# Shaping an antibody interface against acylphosphatase

The target is a bacterial acylphosphatase: MVARVFVSGFVQNVGYRQFVKRIAYETGLNGWVRNLSDGRVESLFSGSRDEIEKAIEECWKGPFLSEVESVNVQWEKAEKELGSFEIL

The starting antibody Fv, numbered sequentially along each chain: VH: EVQLVESGGGLVQPGGSLRLSCAASGFTSSSSKYHWVRQAPGKGLEWVASINPKNGAAYYADSVKGRFTISADTSKNTAYLQMNSLRAEDTAVYYCARRNDDEGAGLSYWGQGTLVTVSS VL: DIQMTQSPSSLSASVGDRVTITCRASQSIDNDLAWYQQKPGKAPKLLIYSASSLQSGVPSRFSGSRSGTDFTLTISSLQPEDFATYYCQQYYDTSATFGQGTKVEIK

Modelled complex:
Amino acid sequence: MVARVFVSGFVQNVGYRQFVKRIAYETGLNGWVRNLSDGRVESLFSGSRDEIEKAIEECWKGPFLSEVESVNVQWEKAEKELGSFEIL
Amino acid sequence: EVQLVESGGGLVQPGGSLRLSCAASGFTSSSSKYHWVRQAPGKGLEWVASINPKNGAAYYADSVKGRFTISADTSKNTAYLQMNSLRAEDTAVYYCARRNDDEGAGLSYWGQGTLVTVSS
Amino acid sequence: DIQMTQSPSSLSASVGDRVTITCRASQSIDNDLAWYQQKPGKAPKLLIYSASSLQSGVPSRFSGSRSGTDFTLTISSLQPEDFATYYCQQYYDTSATFGQGTKVEIK
């Protein structure tokens, strides 16, 4: 399964990308995370549906001082192998 | 004026329950988290629980997980800490704290605290 | 969990002294560290955020620095109102961990 996840709010420059990478390692997910120029954080998660759903739940919490306003999830087909989770 | 006011503390026996309130005023962001931080007499600060009031996402210190529940009512600008199965080690002053929503990091606003005493 | 080891637990100093307090994180936390001052019977007061950024209204004699996982709060010339307990706090993950505190006492 693959999910593309967009997070909005006070989410850049608060350690959000490193937080997502930690979640991915703890849940066994592949993919990546990056900052978008519009202030959002975008993640691509590859793994089981249950593991991806746990990661999405954690995205709503965020790092201690983050302020998450929305988490938008787009489920996608696994067309391409994704490597170990990385920050882009 | 930005203000946080805690209430609901008191004396309770072990195994009892209390509900703390944190009333917020003067904050402009509806998604700024509420944080509960406690301090046992003569001891240091310990984070207890946090909530994102926008979506209700809540998280807890291991020492209180399963016994405490944090919630928020955005229409009243208030957060709550429901404390169940209280133990002597929960005796502390409980502070509510928040980040200033238009400045940098750190907990810049704190209430006066409310005392919870759990006596055996 | 990220542990914050704060030292010393207490110190005695005179007005005008230079005081340094350290916190060590058990892992990398980038610059996600704050310093607080607390006086007896009062709530904590934010002094420093992001390891080295001075909170508005805090005197410039307070400064913070980082070297790897070691963080330092410095008071360049101690004033009578600075006798208090100081705490560091990490905010790198969803939880927060405070150091155990450093009490600064008058000599």

All structures and binding outcomes here are computed predictions, and none is measured at the bench.

## The heavy chain at Trp60, the light chain at Gln18 and Phe19

Trial 1 flags H:N55L as probably indistinguishable from the starting design. (H: and L: mark the binder's heavy and light chains; target residues have no prefix.) H:Asn55 rests against Trp60, and leucine does the same, so extra hydrophobicity seems to add nothing here. The start remains the incumbent, the best design so far.

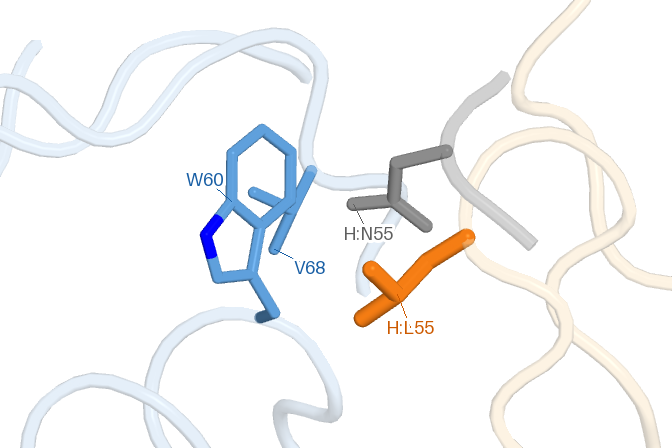
H:N55L beside Trp60 and Val68, with the old side chain gray, the new one orange and target residues blue. Here and below, any dashes link polar atoms that lie close in one sampled model; some don't hold up in repeat predictions, and the text doesn't count them.

Trial 2, H:S32E with L:T94Q, sums up as a predicted setback. In the incumbent, H:Ser32 grazes Glu67 and L:Thr94 lies against Phe19. The variant has no reliable modelled placement, so charge repulsion from Glu67 and a poor fit of glutamine at Phe19 are only guesses. Neither swap is kept.

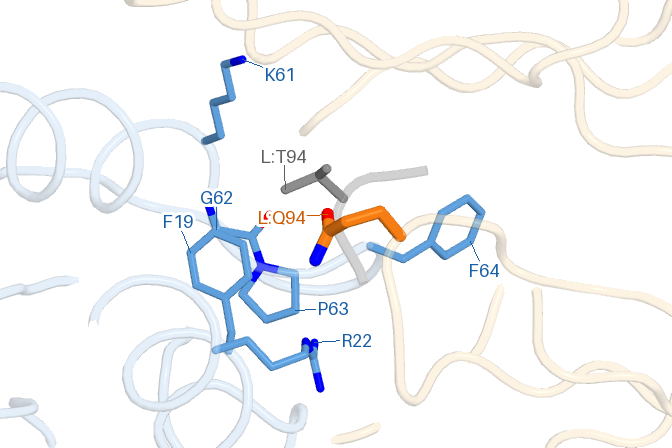
L:T94Q among target residues including Phe19, Arg22 and Phe64.

In trial 3, the model suggests that H:A57Y leaves affinity higher than before. H:Ala57 reaches only Trp60, whereas tyrosine spreads across the target's Glu57, Trp60 and Lys61 and hydrogen-bonds to that glutamate. H:Asn55 also gains a hydrogen bond to the Trp60 backbone. A broad ring plausibly covers this helical surface better than a methyl group can. The variant becomes the incumbent.

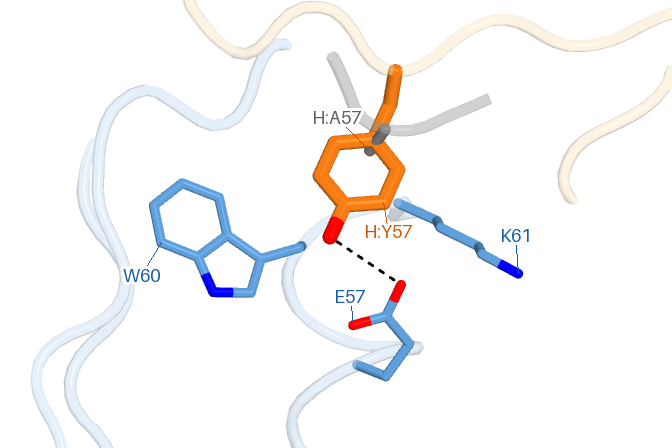
H:A57Y with the target's Glu57, Trp60 and Lys61.

The predicted binding verdict on trial 4, L:Y92F, is steady. L:Tyr92 contacts Gln18 and Arg22, while phenylalanine keeps only Gln18. The hydroxyl and the Arg22 contact appear to matter little at this stage, and the incumbent keeps its tyrosine.

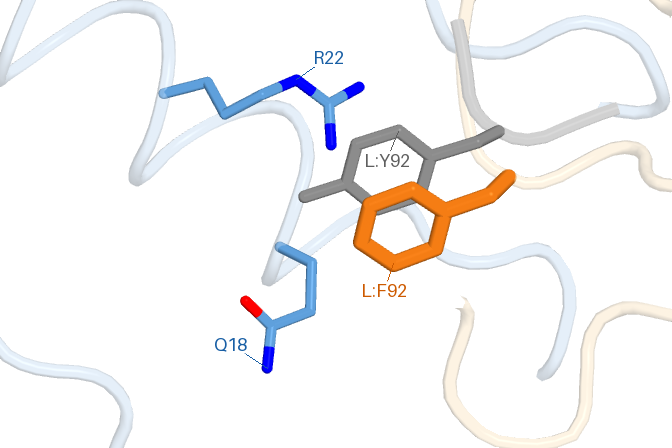
L:Y92F beside Gln18 and Arg22.

## The Phe64 loop and its flanks

Trial 5 combines H:S29A, H:K33D, H:L107R and L:Y91N, and the computed call is worse. H:Lys33 hydrogen-bonds to the backbone of Pro63, Phe64 and Ser66; aspartate, which cannot donate to backbone carbonyls, merely brushes Lys61. H:Leu107 and L:Tyr91 both press on Phe64 and Leu65, but arginine makes no lasting contact and asparagine keeps only Leu65. H:Ala29 loses serine's faint contacts with Glu67 and Glu69.

Hydrogen bonds rearrange elsewhere, and the salt bridge from H:Arg99 to Glu67 breaks. A disrupted hold on the loop is a likely cause, though no single swap can be blamed. All are dropped.

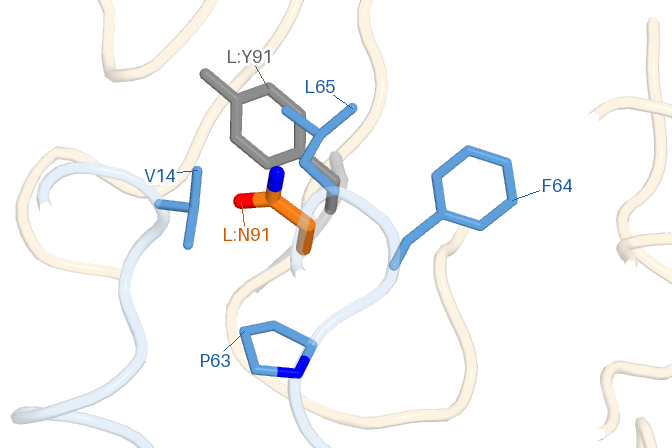
L:Y91N with Val14, Pro63, Phe64 and Leu65.

Trial 6 flags H:Y57E with L:A96R as probably far looser than the incumbent. The swaps replace the ring on Trp60 with an acid near the target's Glu57, and the methyl group against Phe64 with a long cation. Either could be costly, but the complex is too uncertain to show new contacts. The incumbent stands.

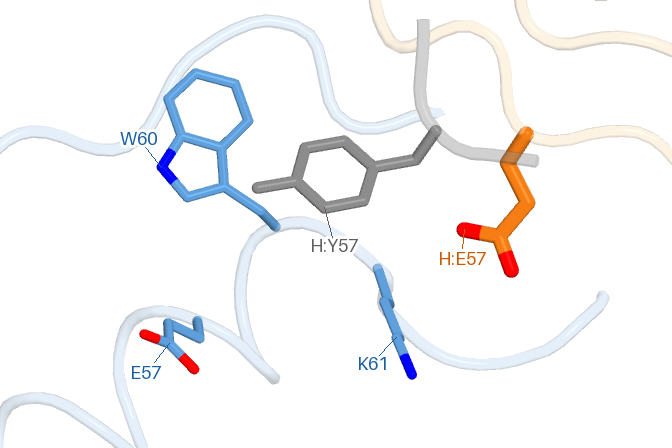
H:Y57E with the target's Glu57, Trp60 and Lys61.

Trial 7, H:K54Y with H:A105I, amounts to a predicted improvement. H:Tyr54 lies against Glu69, as the lysine does. Where H:Ala105 hardly reaches Leu65, isoleucine settles against both Leu65 and Phe10. Better coverage of this hydrophobic patch is an attractive explanation, but the pair shares the credit. Both swaps carry forward.

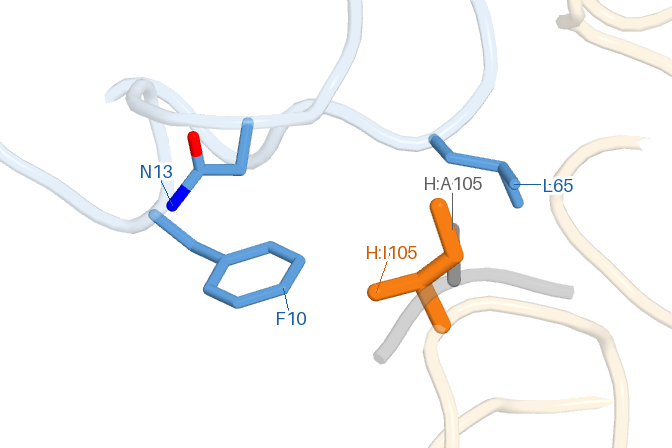
H:A105I with Phe10, Asn13 and Leu65.

## The strand from Glu67 to Glu69 and its neighbours

In trial 8, the model suggests that H:N52D with H:Y59F lowers affinity. H:Asn52 hydrogen-bonds to the Val68 backbone, whereas aspartate only skims Glu67 and Val68. H:Phe59 still leans on Lys61 but lacks tyrosine's bond to that residue's backbone. The H:Lys33 backbone also loses its bond to Glu67. Both swaps roughly preserve shape while removing a hydrogen-bond donor, which points to polar chemistry as the cause. Neither is kept.

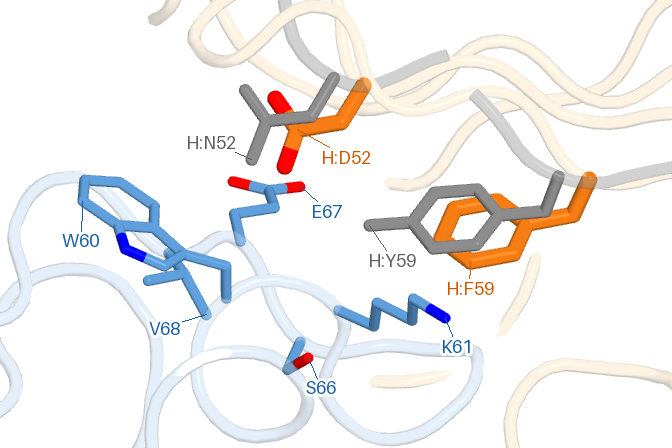
H:N52D and H:Y59F with Trp60, Lys61, Ser66, Glu67 and Val68.

For trial 9, H:Y59D with H:R99L, the verdict is that predicted binding worsens greatly. In the incumbent, H:Tyr59 holds Lys61, and H:Arg99 lies along Phe10 while forming a salt bridge with Glu67. Aspartate lacks the ring and leucine the charge, so both contacts may fail, although the variant cannot be placed well enough to tell. The incumbent is unchanged.

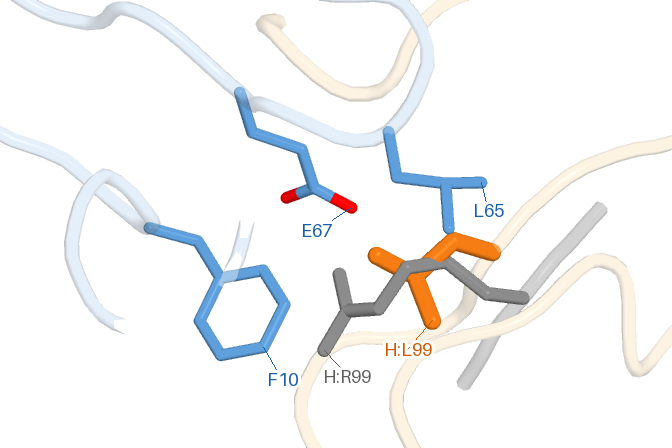
H:R99L with Phe10, Leu65 and Glu67.

Trial 10 pairs H:N55D with H:I105L, and the predicted call is far worse. H:Asn55 by now hydrogen-bonds to the backbone of both Trp60 and Val68; aspartate stays against Trp60 but makes neither bond. H:Leu105 keeps Phe10 and gives up Leu65. Nearby, H:Lys33 trades its bonds with Ser66 and Glu67 for a bond to Lys61, and H:Asp101 comes close to the like-charged Glu67.

Lost bonds, extra negative charge and altered packing may all contribute, and both swaps are dropped. The leucine tolerated in trial 1 is no contradiction: it is uncharged, and it replaces an asparagine that does not yet make these bonds.

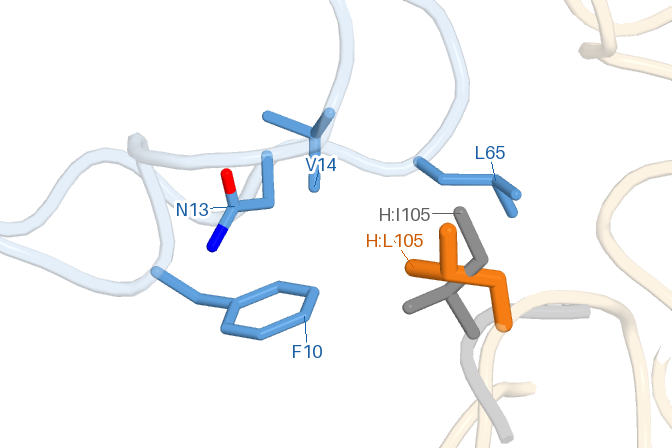
H:I105L with Phe10, Asn13, Val14 and Leu65.

## The light-chain loop at Phe64 and the heavy chain around Glu67

Trial 11 flags H:S108G with L:D93G as probably tighter than the incumbent. Neither H:Ser108 nor its replacement has a stable target contact. L:Gly93 keeps aspartate's main-chain hydrogen bond to the Phe64 backbone, which needs no side chain, while H:Ile105 slips off Phe10. These contacts do not explain the gain; greater backbone freedom or removal of a charge might. Both glycines join the incumbent.

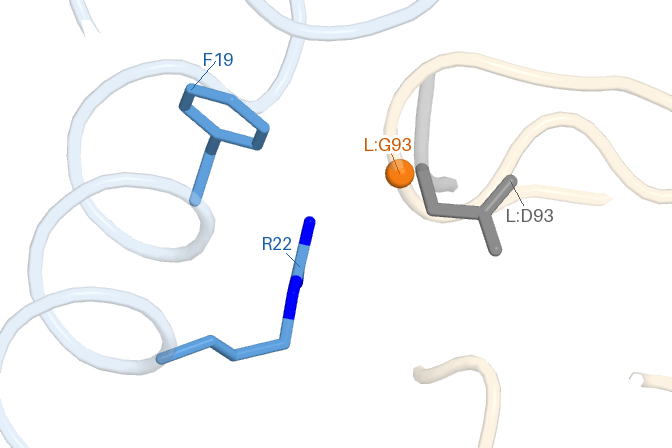
L:D93G with Phe19 and Arg22.

Trial 12 brings together H:S32G, H:P53T, H:A58T and L:A96G, and in sum is a predicted improvement. H:Gly32 loses serine's hydrogen bond to Glu67, and L:Gly96 only grazes Phe64, where alanine sits against it. Heavy-chain positions 53 and 58 have no persistent target contact before or after. H:Tyr54 gains contact with Glu67, perhaps because the loops settle differently, but the contacts offer no clear explanation. All four swaps carry forward.

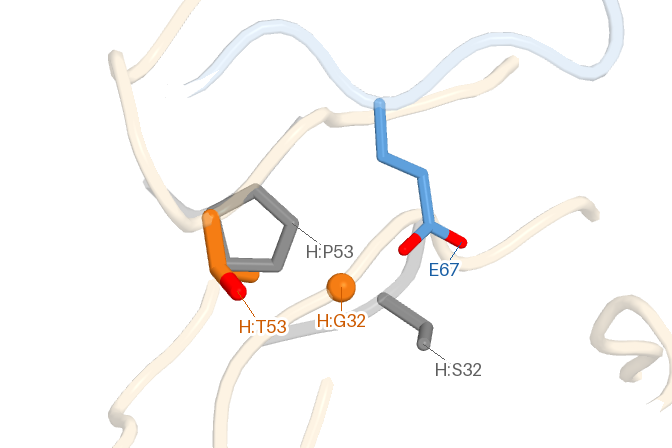
H:S32G and H:P53T with Glu67.

In trial 13, the model suggests that H:Y54R with L:G96L leaves affinity far lower than before. Arginine keeps tyrosine's contacts with Glu67 and Glu69 and adds salt bridges to both, while leucine meets Phe64 more fully than glycine. The contacts therefore do not account for the loss. Exposed salt bridges often barely repay the cost of shedding water, and bulk at light-chain position 96 may crowd Phe64, an inference that also fits trials 6 and 12. Neither swap is kept.

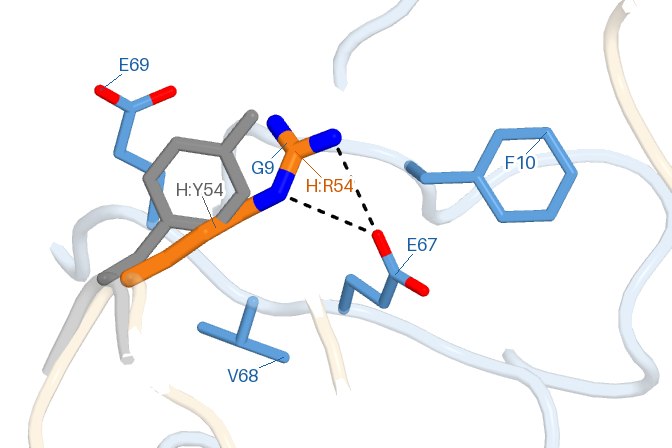
H:Y54R with Gly9, Phe10, Glu67, Val68 and Glu69.

## The helical patches at Gln18, Arg22 and Trp60

The predicted binding verdict on trial 14, which combines H:S50R, H:Y57H, H:R99K and L:Y92N, is a large decline. H:Ser50 skims Phe64, and the much larger arginine makes only glancing contacts with Lys61, Gly62 and Phe64. H:His57 keeps Lys61 but loses Trp60, and H:Tyr59 loses its bond to the Lys61 backbone.

Meanwhile, H:Lys99 preserves arginine's packing and salt bridge, and L:Asn92 gives up packing against Arg22 but hydrogen-bonds to it and to Gln18. Crowding by H:Arg50 and the lost Trp60 contact are plausible causes, though neither is isolated. The incumbent stays.

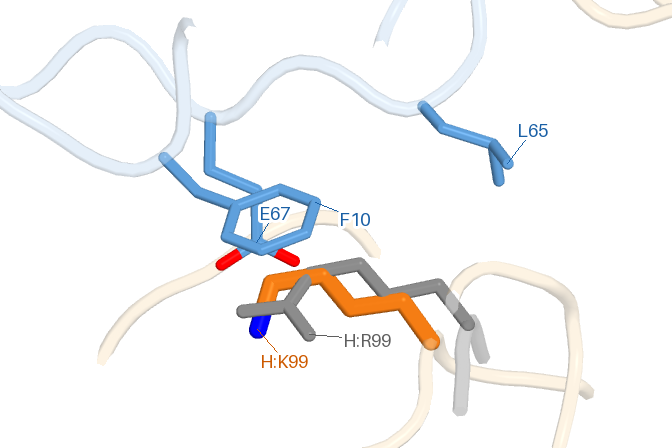
H:R99K with Phe10, Leu65 and Glu67.

Trial 15 makes the swap L:D30Q, and the computed call is no real difference. Glutamine rests on Gln18, which the shorter aspartate scarcely reaches, but the L:Tyr92 side chain loses its hydrogen bond to Arg22. The changes may cancel, or both may be minor. L:Asp30 is retained.

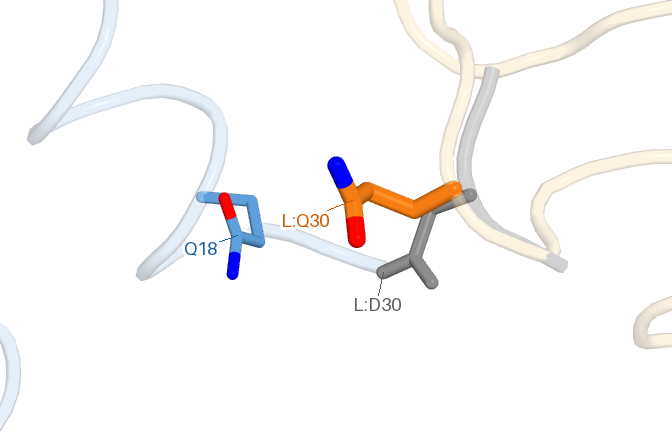
L:D30Q beside Gln18.

Trial 16 flags H:Y57F with L:S95G as probably indistinguishable from the incumbent. H:Tyr57, which no longer bonds to the target's Glu57, covers Trp60 and Lys61, and phenylalanine does likewise. L:Gly95 brushes Phe64 just as serine does. This suggests that the ring of H:Tyr57 matters more than its hydroxyl. Neither swap is adopted.

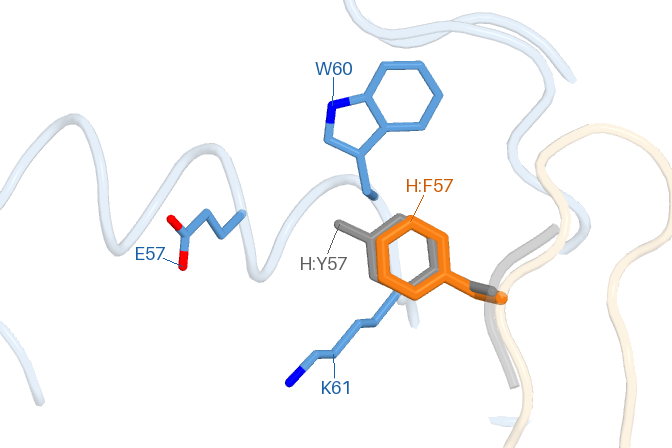
H:Y57F with the target's Glu57, Trp60 and Lys61.

## The whole interface

The best design is the incumbent from trial 12, predicted to bind far better than the start. It carries H:S32G, H:P53T, H:K54Y, H:A57Y, H:A58T, H:A105I, H:S108G, L:D93G and L:A96G, of which only H:A57Y is tested alone.

Its sequence: VH: EVQLVESGGGLVQPGGSLRLSCAASGFTSSSGKYHWVRQAPGKGLEWVASINTYNGYTYYADSVKGRFTISADTSKNTAYLQMNSLRAEDTAVYYCARRNDDEGIGLGYWGQGTLVTVSS VL: DIQMTQSPSSLSASVGDRVTITCRASQSIDNDLAWYQQKPGKAPKLLIYSASSLQSGVPSRFSGSRSGTDFTLTISSLQPEDFATYYCQQYYGTSGTFGQGTKVEIK

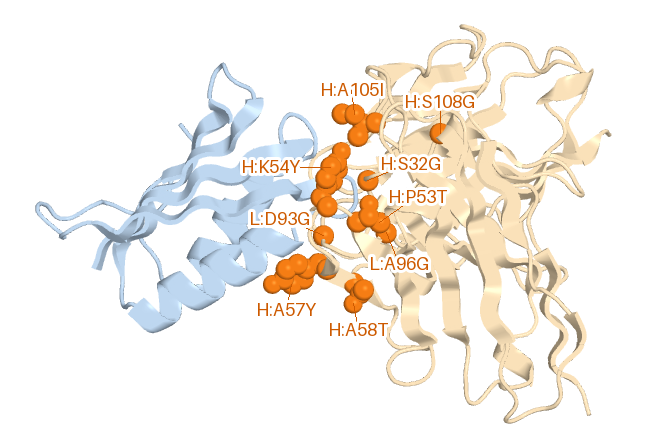
The final complex, with the target pale blue, the binder pale orange and side chains that differ from the start as orange spheres.

In this confidently modelled interface, the predictions favor a hydrophobic surround for Phe64 and Leu65, supplied by the rings of H:His35, H:Trp47 and L:Tyr91 and the aliphatic H:Ile105 and H:Leu107. They also favor a large aromatic side chain at heavy-chain position 57, over Trp60 and Lys61. At the edges, H:Tyr54 covers Glu67 and Glu69, L:Thr94 meets Phe19, and L:Tyr92 meets Arg22.

Much of the favored polar recognition is aimed at the target's backbone, through the amine of H:Lys33, the amides of H:Asn52 and H:Asn55, the hydroxyl of H:Tyr59 and the main chain of L:Gly93. H:Arg99 adds a long, positive side chain spanning Phe10 and Glu67.

The cautions come from combined swaps and are less certain. The predictions favor keeping acids out of heavy-chain positions 32, 33, 52, 55, 57 and 59, and keeping light-chain position 96 small. Above all, they favor retaining the donors that hold the target's backbone and enclosing Phe64 without crowding it.